Binder edits against ribosomal protein uL6

A leucine on a helix of the target, large ribosomal subunit protein uL6, lies at the heart of this site, with nonpolar neighbors beside it and charged residues farther out. The binder is a 70-residue miniprotein with two helices.

Target sequence: MSRIGRMPIKIPPDVKITIEGNTVRVEGPKGRLEREIPANTKLVVENGRAVIEKAGEEKPGTAMLGLTRTLVANMVDGVTKGFQRNLELTGVGYRASLQGRKLVMTLGYSHPVEYEPPADIEIEVPAVTRIIIRGADKEKVGRVAAKIRSFRSPEPYKGKGVRYEGEKIRLKAGKAGLKKR

Starting binder: GPDPIIEFYEGQLEAFRFAYKSFIENYEENPEEYSPEEQEEVEEMRREAEDLFDGFREQIERRAEERRRQ

Predicted starting complex, target first:
Amino acid sequence: MSRIGRMPIKIPPDVKITIEGNTVRVEGPKGRLEREIPANTKLVVENGRAVIEKAGEEKPGTAMLGLTRTLVANMVDGVTKGFQRNLELTGVGYRASLQGRKLVMTLGYSHPVEYEPPADIEIEVPAVTRIIIRGADKEKVGRVAAKIRSFRSPEPYKGKGVRYEGEKIRLKAGKAGLKKR
Amino acid sequence: GPDPIIEFYEGQLEAFRFAYKSFIENYEENPEEYSPEEQEEVEEMRREAEDLFDGFREQIERRAEERRRQ
Repeated sequence: MSRIGRMPIKIPPDVKITIEGNTVRVEGPKGRLEREIPANTKLVVENGRAVIEKAGEEKPGTAMLGLTRTLVANMVDGVTKGFQRNLELTGVGYRASLQGRKLVMTLGYSHPVEYEPPADIEIEVPAVTRIIIRGADKEKVGRVAAKIRSFRSPEPYKGKGVRYEGEKIRLKAGKAGLKKR
Repeated sequence: GPDPIIEFYEGQLEAFRFAYKSFIENYEENPEEYSPEEQEEVEEMRREAEDLFDGFREQIERRAEERRRQ
């Protein structure tokens, strides 16, 4: 089991890793990330590779080594390739635009819906019905995408709302609506 | 505004949960690449990870309770 968490992480030449105690900072073309790894682990960087090792007196279980390795690997991928989620707006008159960094959406409410992303998340609106959320932090990209979708989740009859690109929406037949007897 | 201690523990919880999910998904897609001993260790690891997540949740809940008393 120790080998599951011990697979080396390849460090691209444009990535810099700095370790201070149990704080790991990773810098690359797409940004920088900082995380605290468990006190009973340490990150060892050598020859363009990073490996998670045991530290301290209390040995970590395999989950800690595996989780820490995956956490650091995601940080490296995030600052190099970056992560993104795509959203689509469906519905007549539903649209998105940017006002500076602020996402502004018309979603059928009596007022526009505005959302300011965290500083480390970028929002793009390549078309009035498409939203792209980008960032180095995989989890934060996902959380921001989920928040934006939550402003108007897809409704079950026509699928109007904000959805993930490619998301399958189960639609109800219209019979249950206005044809009630 | 948002409580910085809660945001920190929520961030840690989310980061570790995503790492755990990524690890388990890779394992479940390729279970035959693991020895029977390794497979058993991965299954025991699920509980260890849940203990870690519970610890972060408890910090969040404790901080939220402290905020309500203020």

That leucine is the target's L67, initially met by F16, A19 and Y20 on the binder's first helix. Every edit is made in the binder, and each mutant is compared with the baseline, the best design so far. All structures and outcomes here are computed, and none has been checked by experiment.

1. What follows from Q12→H and F23→H, both in the first helix? Prediction: The mutant ranks worse, so the starting design stays. In the baseline, Q12 hydrogen-bonds to the backbone of target E36, and F23 rests against target I4. Histidine is more polar than phenylalanine and may suit that isoleucine less well, but the mutant's placement is uncertain and neither edit is tested alone.

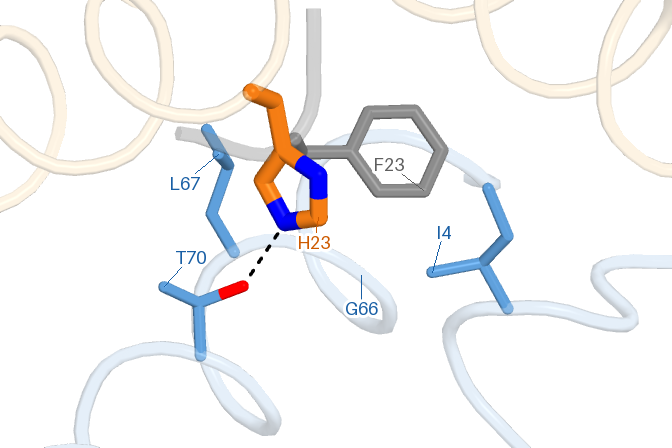
F23→H near target I4, G66, L67 and T70, with the old side chain in gray, the new one in orange and target residues in blue. Only one of the repeated predictions is pictured each time, with dashes for its possible hydrogen bonds; the text follows the consensus of the predictions, so the two can differ.

2. How does F18→Q in the first helix fare alongside L52→V in the second? Prediction: The pair scores level with the baseline and is not kept. Beforehand, F18 lies against target E139, while L52 only grazes target M64. Both replacements have less nonpolar surface, but the model cannot place them reliably, so contacts do not explain the tie.

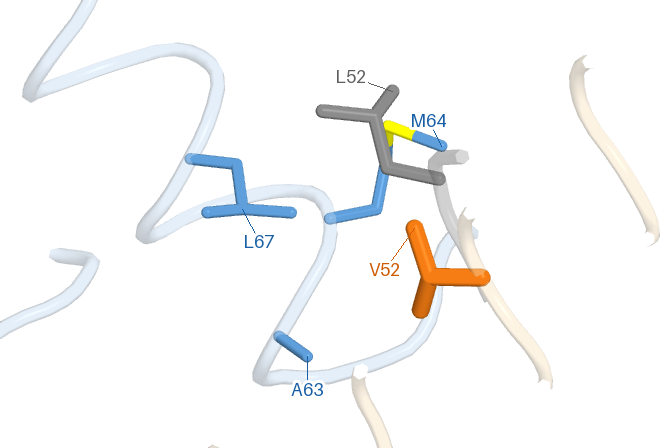
L52→V near target A63, M64 and L67, with the old binder overlaid on the new pose.

3. What does E14→P do in the first helix? Prediction: The rank is about the same, and the baseline stands. E14 makes only glancing contact with target E139 and R143. Proline removes the charge and usually strains a helix, yet no penalty appears, and the mutant complex is too uncertain to show why.

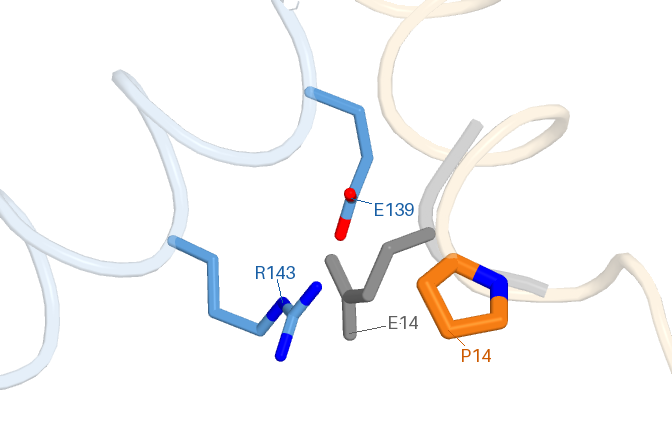
E14→P beside target E139 and R143.

4. What if A15→M and Y20→T in the first helix accompany M45→E in the second? Prediction: The combination is computed to be neutral and is set aside. In the baseline, A15 touches target R35, Y20 meets target L67, and M45 meets target A63. The mutant has no dependable docking arrangement, leaving open whether the edits matter little or offset one another.

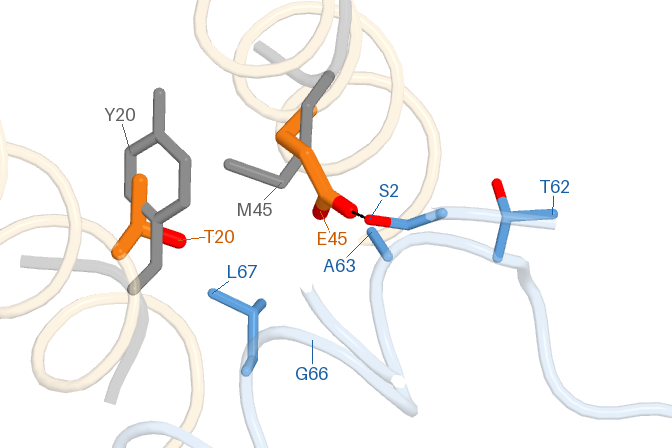
M45→E and Y20→T near target T62, A63 and L67, with the old binder overlaid on the new pose.

5. Where does a mutant rank with F23→L in the first helix and E41→D and M45→I in the second? Prediction: It ranks far better and becomes the baseline. Whereas E41 has no lasting partner, the shorter D41 nestles against target S2, R3 and I4, hydrogen-bonding to the serine and to the backbone of the other two. I45 extends methionine's contact with target A63 to T62 and L67. L23 leaves target I4 and only brushes L67 and T70. Elsewhere, binder A15 reaches target L71, binder F16 reaches target T68, and binder S22 hydrogen-bonds to target K138. A short carboxylate may secure the target's N-terminal segment while isoleucine fits against its helix, though the gain belongs to the three edits together.

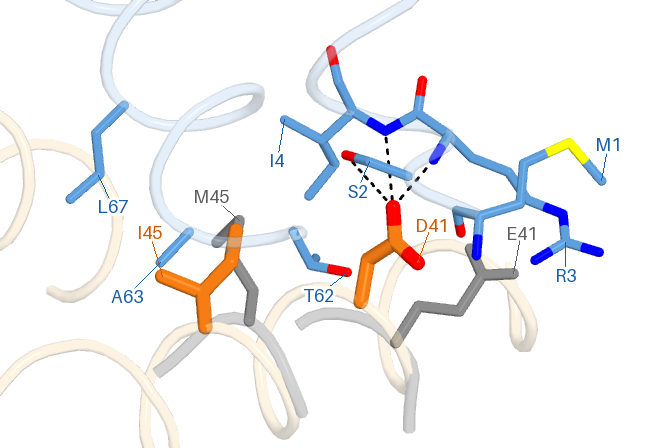
E41→D and M45→I near target S2, R3, I4, T62, A63 and L67, with the old binder overlaid on the new pose.

6. What comes of Q12→L and S22→D along the first helix? Prediction: The mutant scores slightly above the baseline, and both edits carry forward. Position 12 trades its hydrogen bond to the backbone of target E36 for nonpolar contact with target I37. D22 replaces serine's hydrogen bond to target K138 with a salt bridge and also hydrogen-bonds to target N74. Binder E14 now pairs with target R143, and binder F56 meets target M64. Either the charge pairing or the new packing could account for the gain.

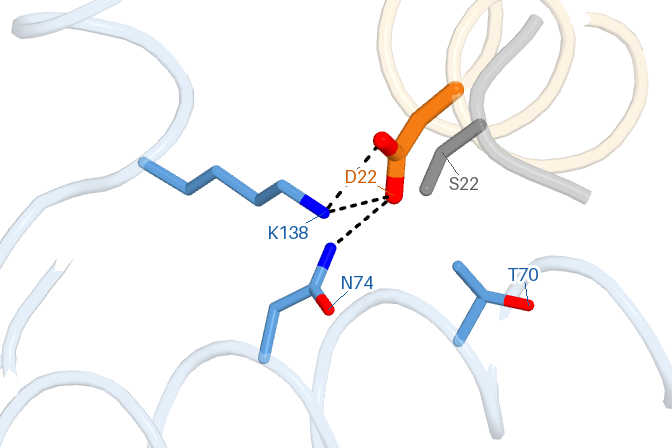
S22→D beside target T70, N74 and K138.

7. Do Y20→F and I24→M, a turn apart in the first helix, change the ranking? Prediction: They are computed to be slightly favorable and join the baseline. F20 lies on target L67 just as tyrosine does, suggesting that this contact needs no hydroxyl. Position 24 has no persistent target contact with either side chain. The contacts offer no clear reason for the improvement.

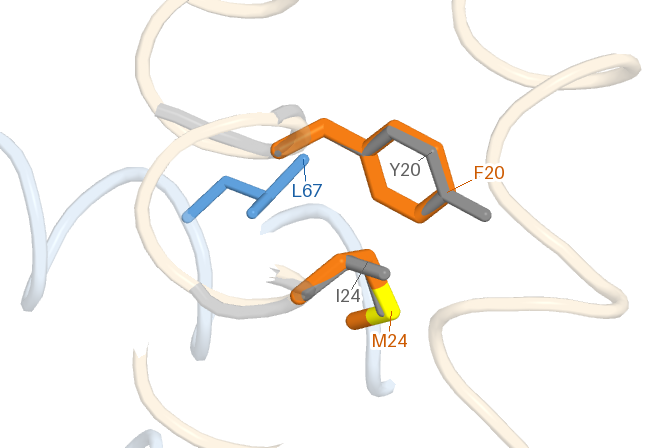
Y20→F and I24→M shown with target L67.

8. What is the effect of F18→H in the first helix with I45→R and F56→Y in the second? Prediction: This mutant scores far below the baseline and is dropped. Before the edits, F18 leans on target K138 and E139, I45 fits among target T62, A63 and L67, and F56 touches target M64. Afterward, the model finds no trustworthy arrangement. A long, charged arginine in a largely nonpolar spot is a plausible cause, but the other edits may share the responsibility.

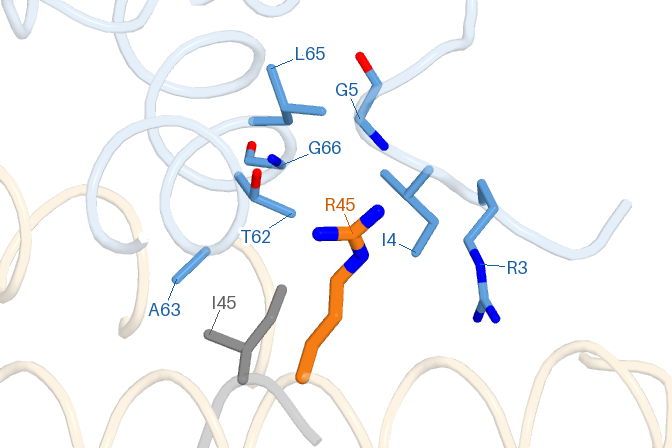
I45→R near target R3, I4, T62, A63 and G66.

9. How does the charge reversal E48→R in the second helix compare? Prediction: It ranks slightly worse, so E48 stays. The glutamate accepts hydrogen bonds from the backbone of target T62 and A63, at the start of a helix, where exposed amide groups generally welcome a negative charge. Arginine cannot accept those bonds and merely skims target A63. Binder E44 also loses its hydrogen bond to target T62. New contacts from binder E37 and E38 to target S2 and M7, respectively, apparently fail to compensate.

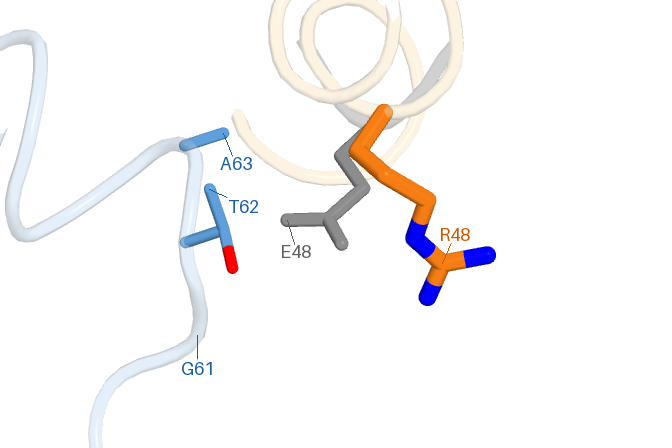
E48→R beside target G61, T62 and A63.

10. What happens with E33→D in the connecting loop and A64→R late in the second helix? Prediction: The rank hardly moves, and neither edit is retained. Neither position engages the target consistently, before or after, which fits the tie. Binder E37 gains a hydrogen bond to target S2, while binder F56 loses touch with target M64.

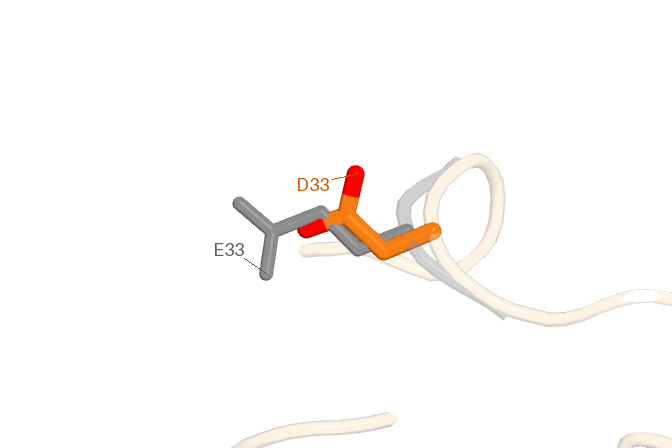
E33→D, with no target residue near enough to be drawn.

11. How do F16→M in the first helix and L52→I in the second perform? Prediction: They roughly match the baseline, which is unchanged. M16 keeps the ring's contacts with target P38, L67 and T68 but gives up M64 and L71. I52 meets target A63 and M64 as leucine does. Binder E48 loses its bonds to the target backbone, while binder E38 and D41 gain contacts. A flexible nonpolar side chain seems an adequate substitute at position 16 in this pairing.

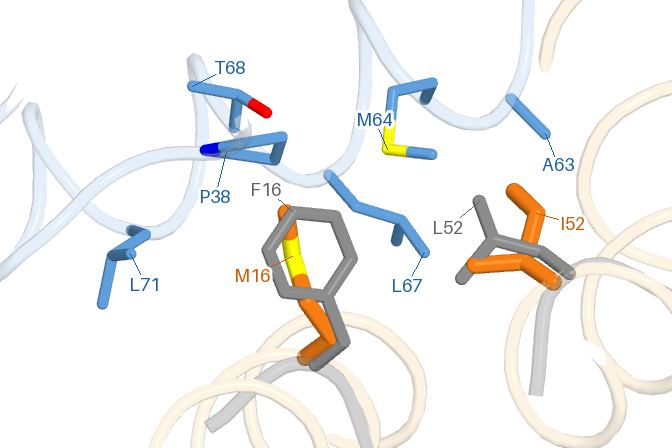
F16→M and L52→I among target P38, A63, M64, L67, T68 and L71.

12. What results from enlarging two first-helix residues, F8→Y and A15→M? Prediction: The effect is computed to be neutral, and the edits are left out. Position 8 exchanges packing against target E36 for a hydrogen bond to the backbone of target A39. M15 keeps alanine's contact with target L71 and also reaches target R35. There appears to be room for the added bulk, with no net reward.

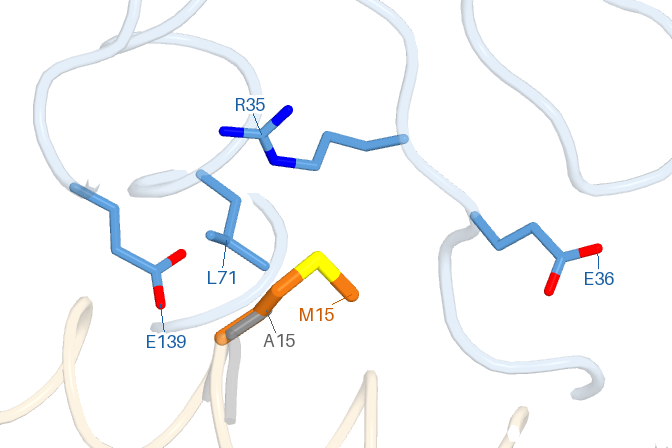
A15→M near target R35, E36, L71 and E139.

13. Where do L12→N and F16→T, on successive turns of the first helix, leave the design? Prediction: It ranks far worse, and the baseline holds. N12 gives up leucine's packing against target I37 and P38, hydrogen-bonding instead to the backbone of target E36. F16 spans target P38, M64, L67, T68 and L71, whereas T16 reaches only L67. Binder A15 and A19 both lose target L71, and A19 loses target L67 too. The polar replacements probably undo the nonpolar center of the interface, though their separate costs are unknown.

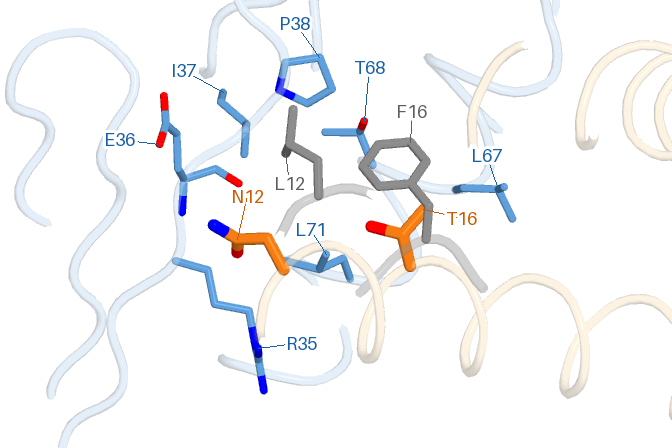
F16→T and L12→N among target E36, I37, P38, L67, T68 and L71.

14. What does D22→S, a return to the starting residue, do on its own? Prediction: It is computed to be slightly unfavorable, so D22 remains. Serine hydrogen-bonds to target N74 and K138 but cannot form aspartate's salt bridge with the lysine. Binder F16 and A19 also slip away from target L71. This single edit suggests a modest benefit from negative charge at position 22.

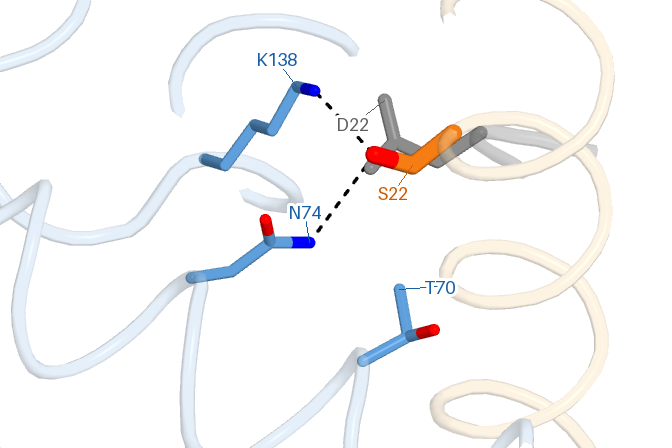
D22→S beside target T70, N74 and K138.

15. How does E38→L, early in the second helix, affect the design? Prediction: The mutant ranks slightly better and takes over as the baseline. Glutamate lies against target I4, while leucine lies against target R3, and binder L23 picks up the contact with I4. Arginine has a nonpolar stem beneath its charged tip, so leucine may improve packing along this segment of the target.

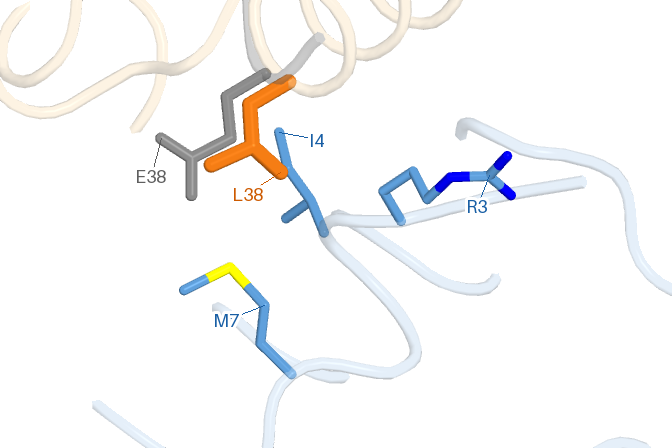
E38→L near target R3, I4 and M7.

16. What about F8→H, early in the first helix? Prediction: It scores slightly above the baseline and is adopted. Histidine preserves phenylalanine's packing against target E36 and adds a hydrogen bond to it. A polar ring plausibly suits this acidic neighbor better, and the gain comes even though binder E37 loses a salt bridge with target R3.

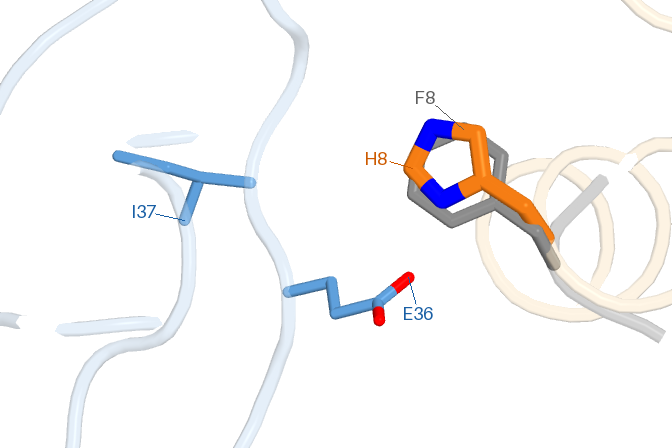
F8→H beside target E36 and I37.

17. What changes when D22→Y puts an aromatic ring into the first helix? Prediction: The edit is computed to be unfavorable and is not kept. Tyrosine rests against target T70 and K138, forfeiting aspartate's salt bridge to K138 and hydrogen bond to target N74. Binder F18 shifts from target K138 toward G142 and R143, and binder F16 loses target L71. Since serine costs less, this spot seems to prefer a small hydrogen-bonding side chain, ideally an acidic one.

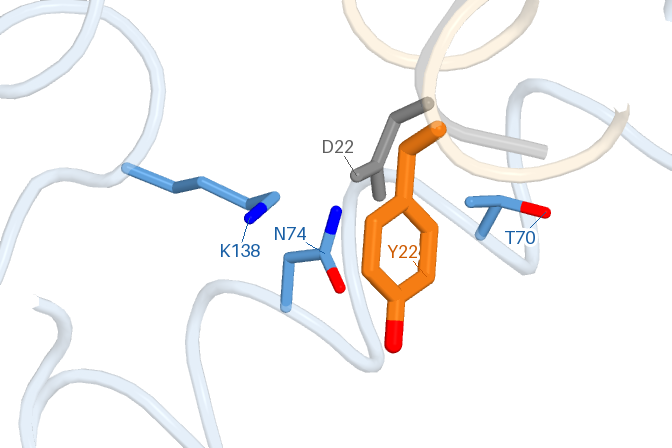
D22→Y beside target T70, N74 and K138.

18. How do F16→Y and L23→F in the first helix compare with the baseline? Prediction: They rank about equally with it, and neither is adopted. Y16 retains phenylalanine's contacts and adds a hydrogen bond to target T68. F23 keeps leucine's contact with target I4 and adds target L67. Meanwhile, binder A15 loses target R35 and binder L38 loses target R3, perhaps offsetting those gains.

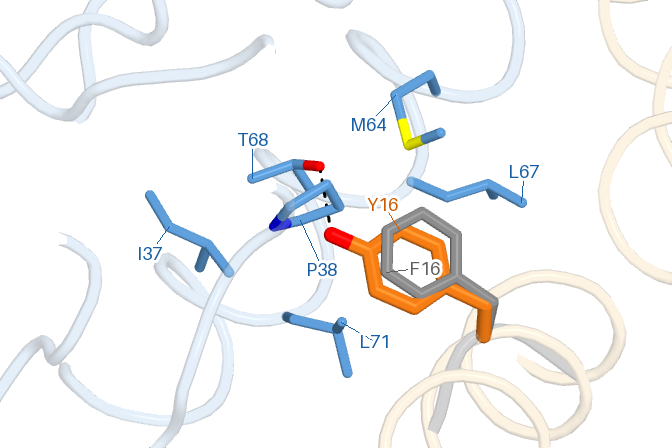
F16→Y among target I37, P38, M64, L67, T68 and L71.

The best design overall is mutant 16, which ranks far better than the start and has a confidently predicted interface. It carries F8→H, Q12→L, Y20→F, S22→D, F23→L, I24→M, E38→L, E41→D and M45→I.

Final binder: GPDPIIEHYEGLLEAFRFAFKDLMENYEENPEEYSPELQEDVEEIRREAEDLFDGFREQIERRAEERRRQ

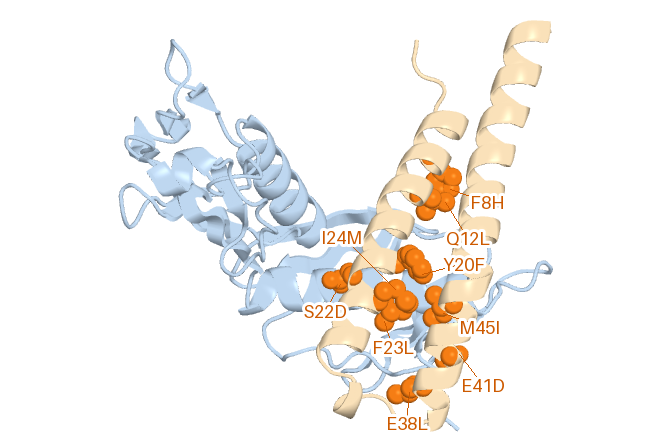
The whole final complex, with the target in pale blue, the binder in pale orange and side chains that differ from the start as orange spheres.

Against this target, the predictions favor a nonpolar binder face covering target L67 and its neighbors I37, P38, A63, M64 and L71. Binder L12, F16, A19, F20 and I45 supply much of it. Position 16 appears to need a sizable, mostly nonpolar side chain, with methionine and tyrosine each tolerated alongside another edit.

Around that face, the predictions favor polar groups matched to particular partners: aspartate at binder position 22 for target K138 and N74, glutamate at 48 for the backbone of target T62 and A63, and histidine at 8 for target E36. The target's N-terminal segment is met by leucine at binder position 38 and aspartate at 41, although the evidence for D41, like that for I45, comes from combined edits.

The changes to avoid, on these predictions, are small polar residues at binder positions 12 and 16 together, tyrosine at 22, and arginine at 45 combined with H18 and Y56. Histidines at 12 and 23 together also set the starting design back, while serine at 22 and arginine at 48 each carry a slight computed cost.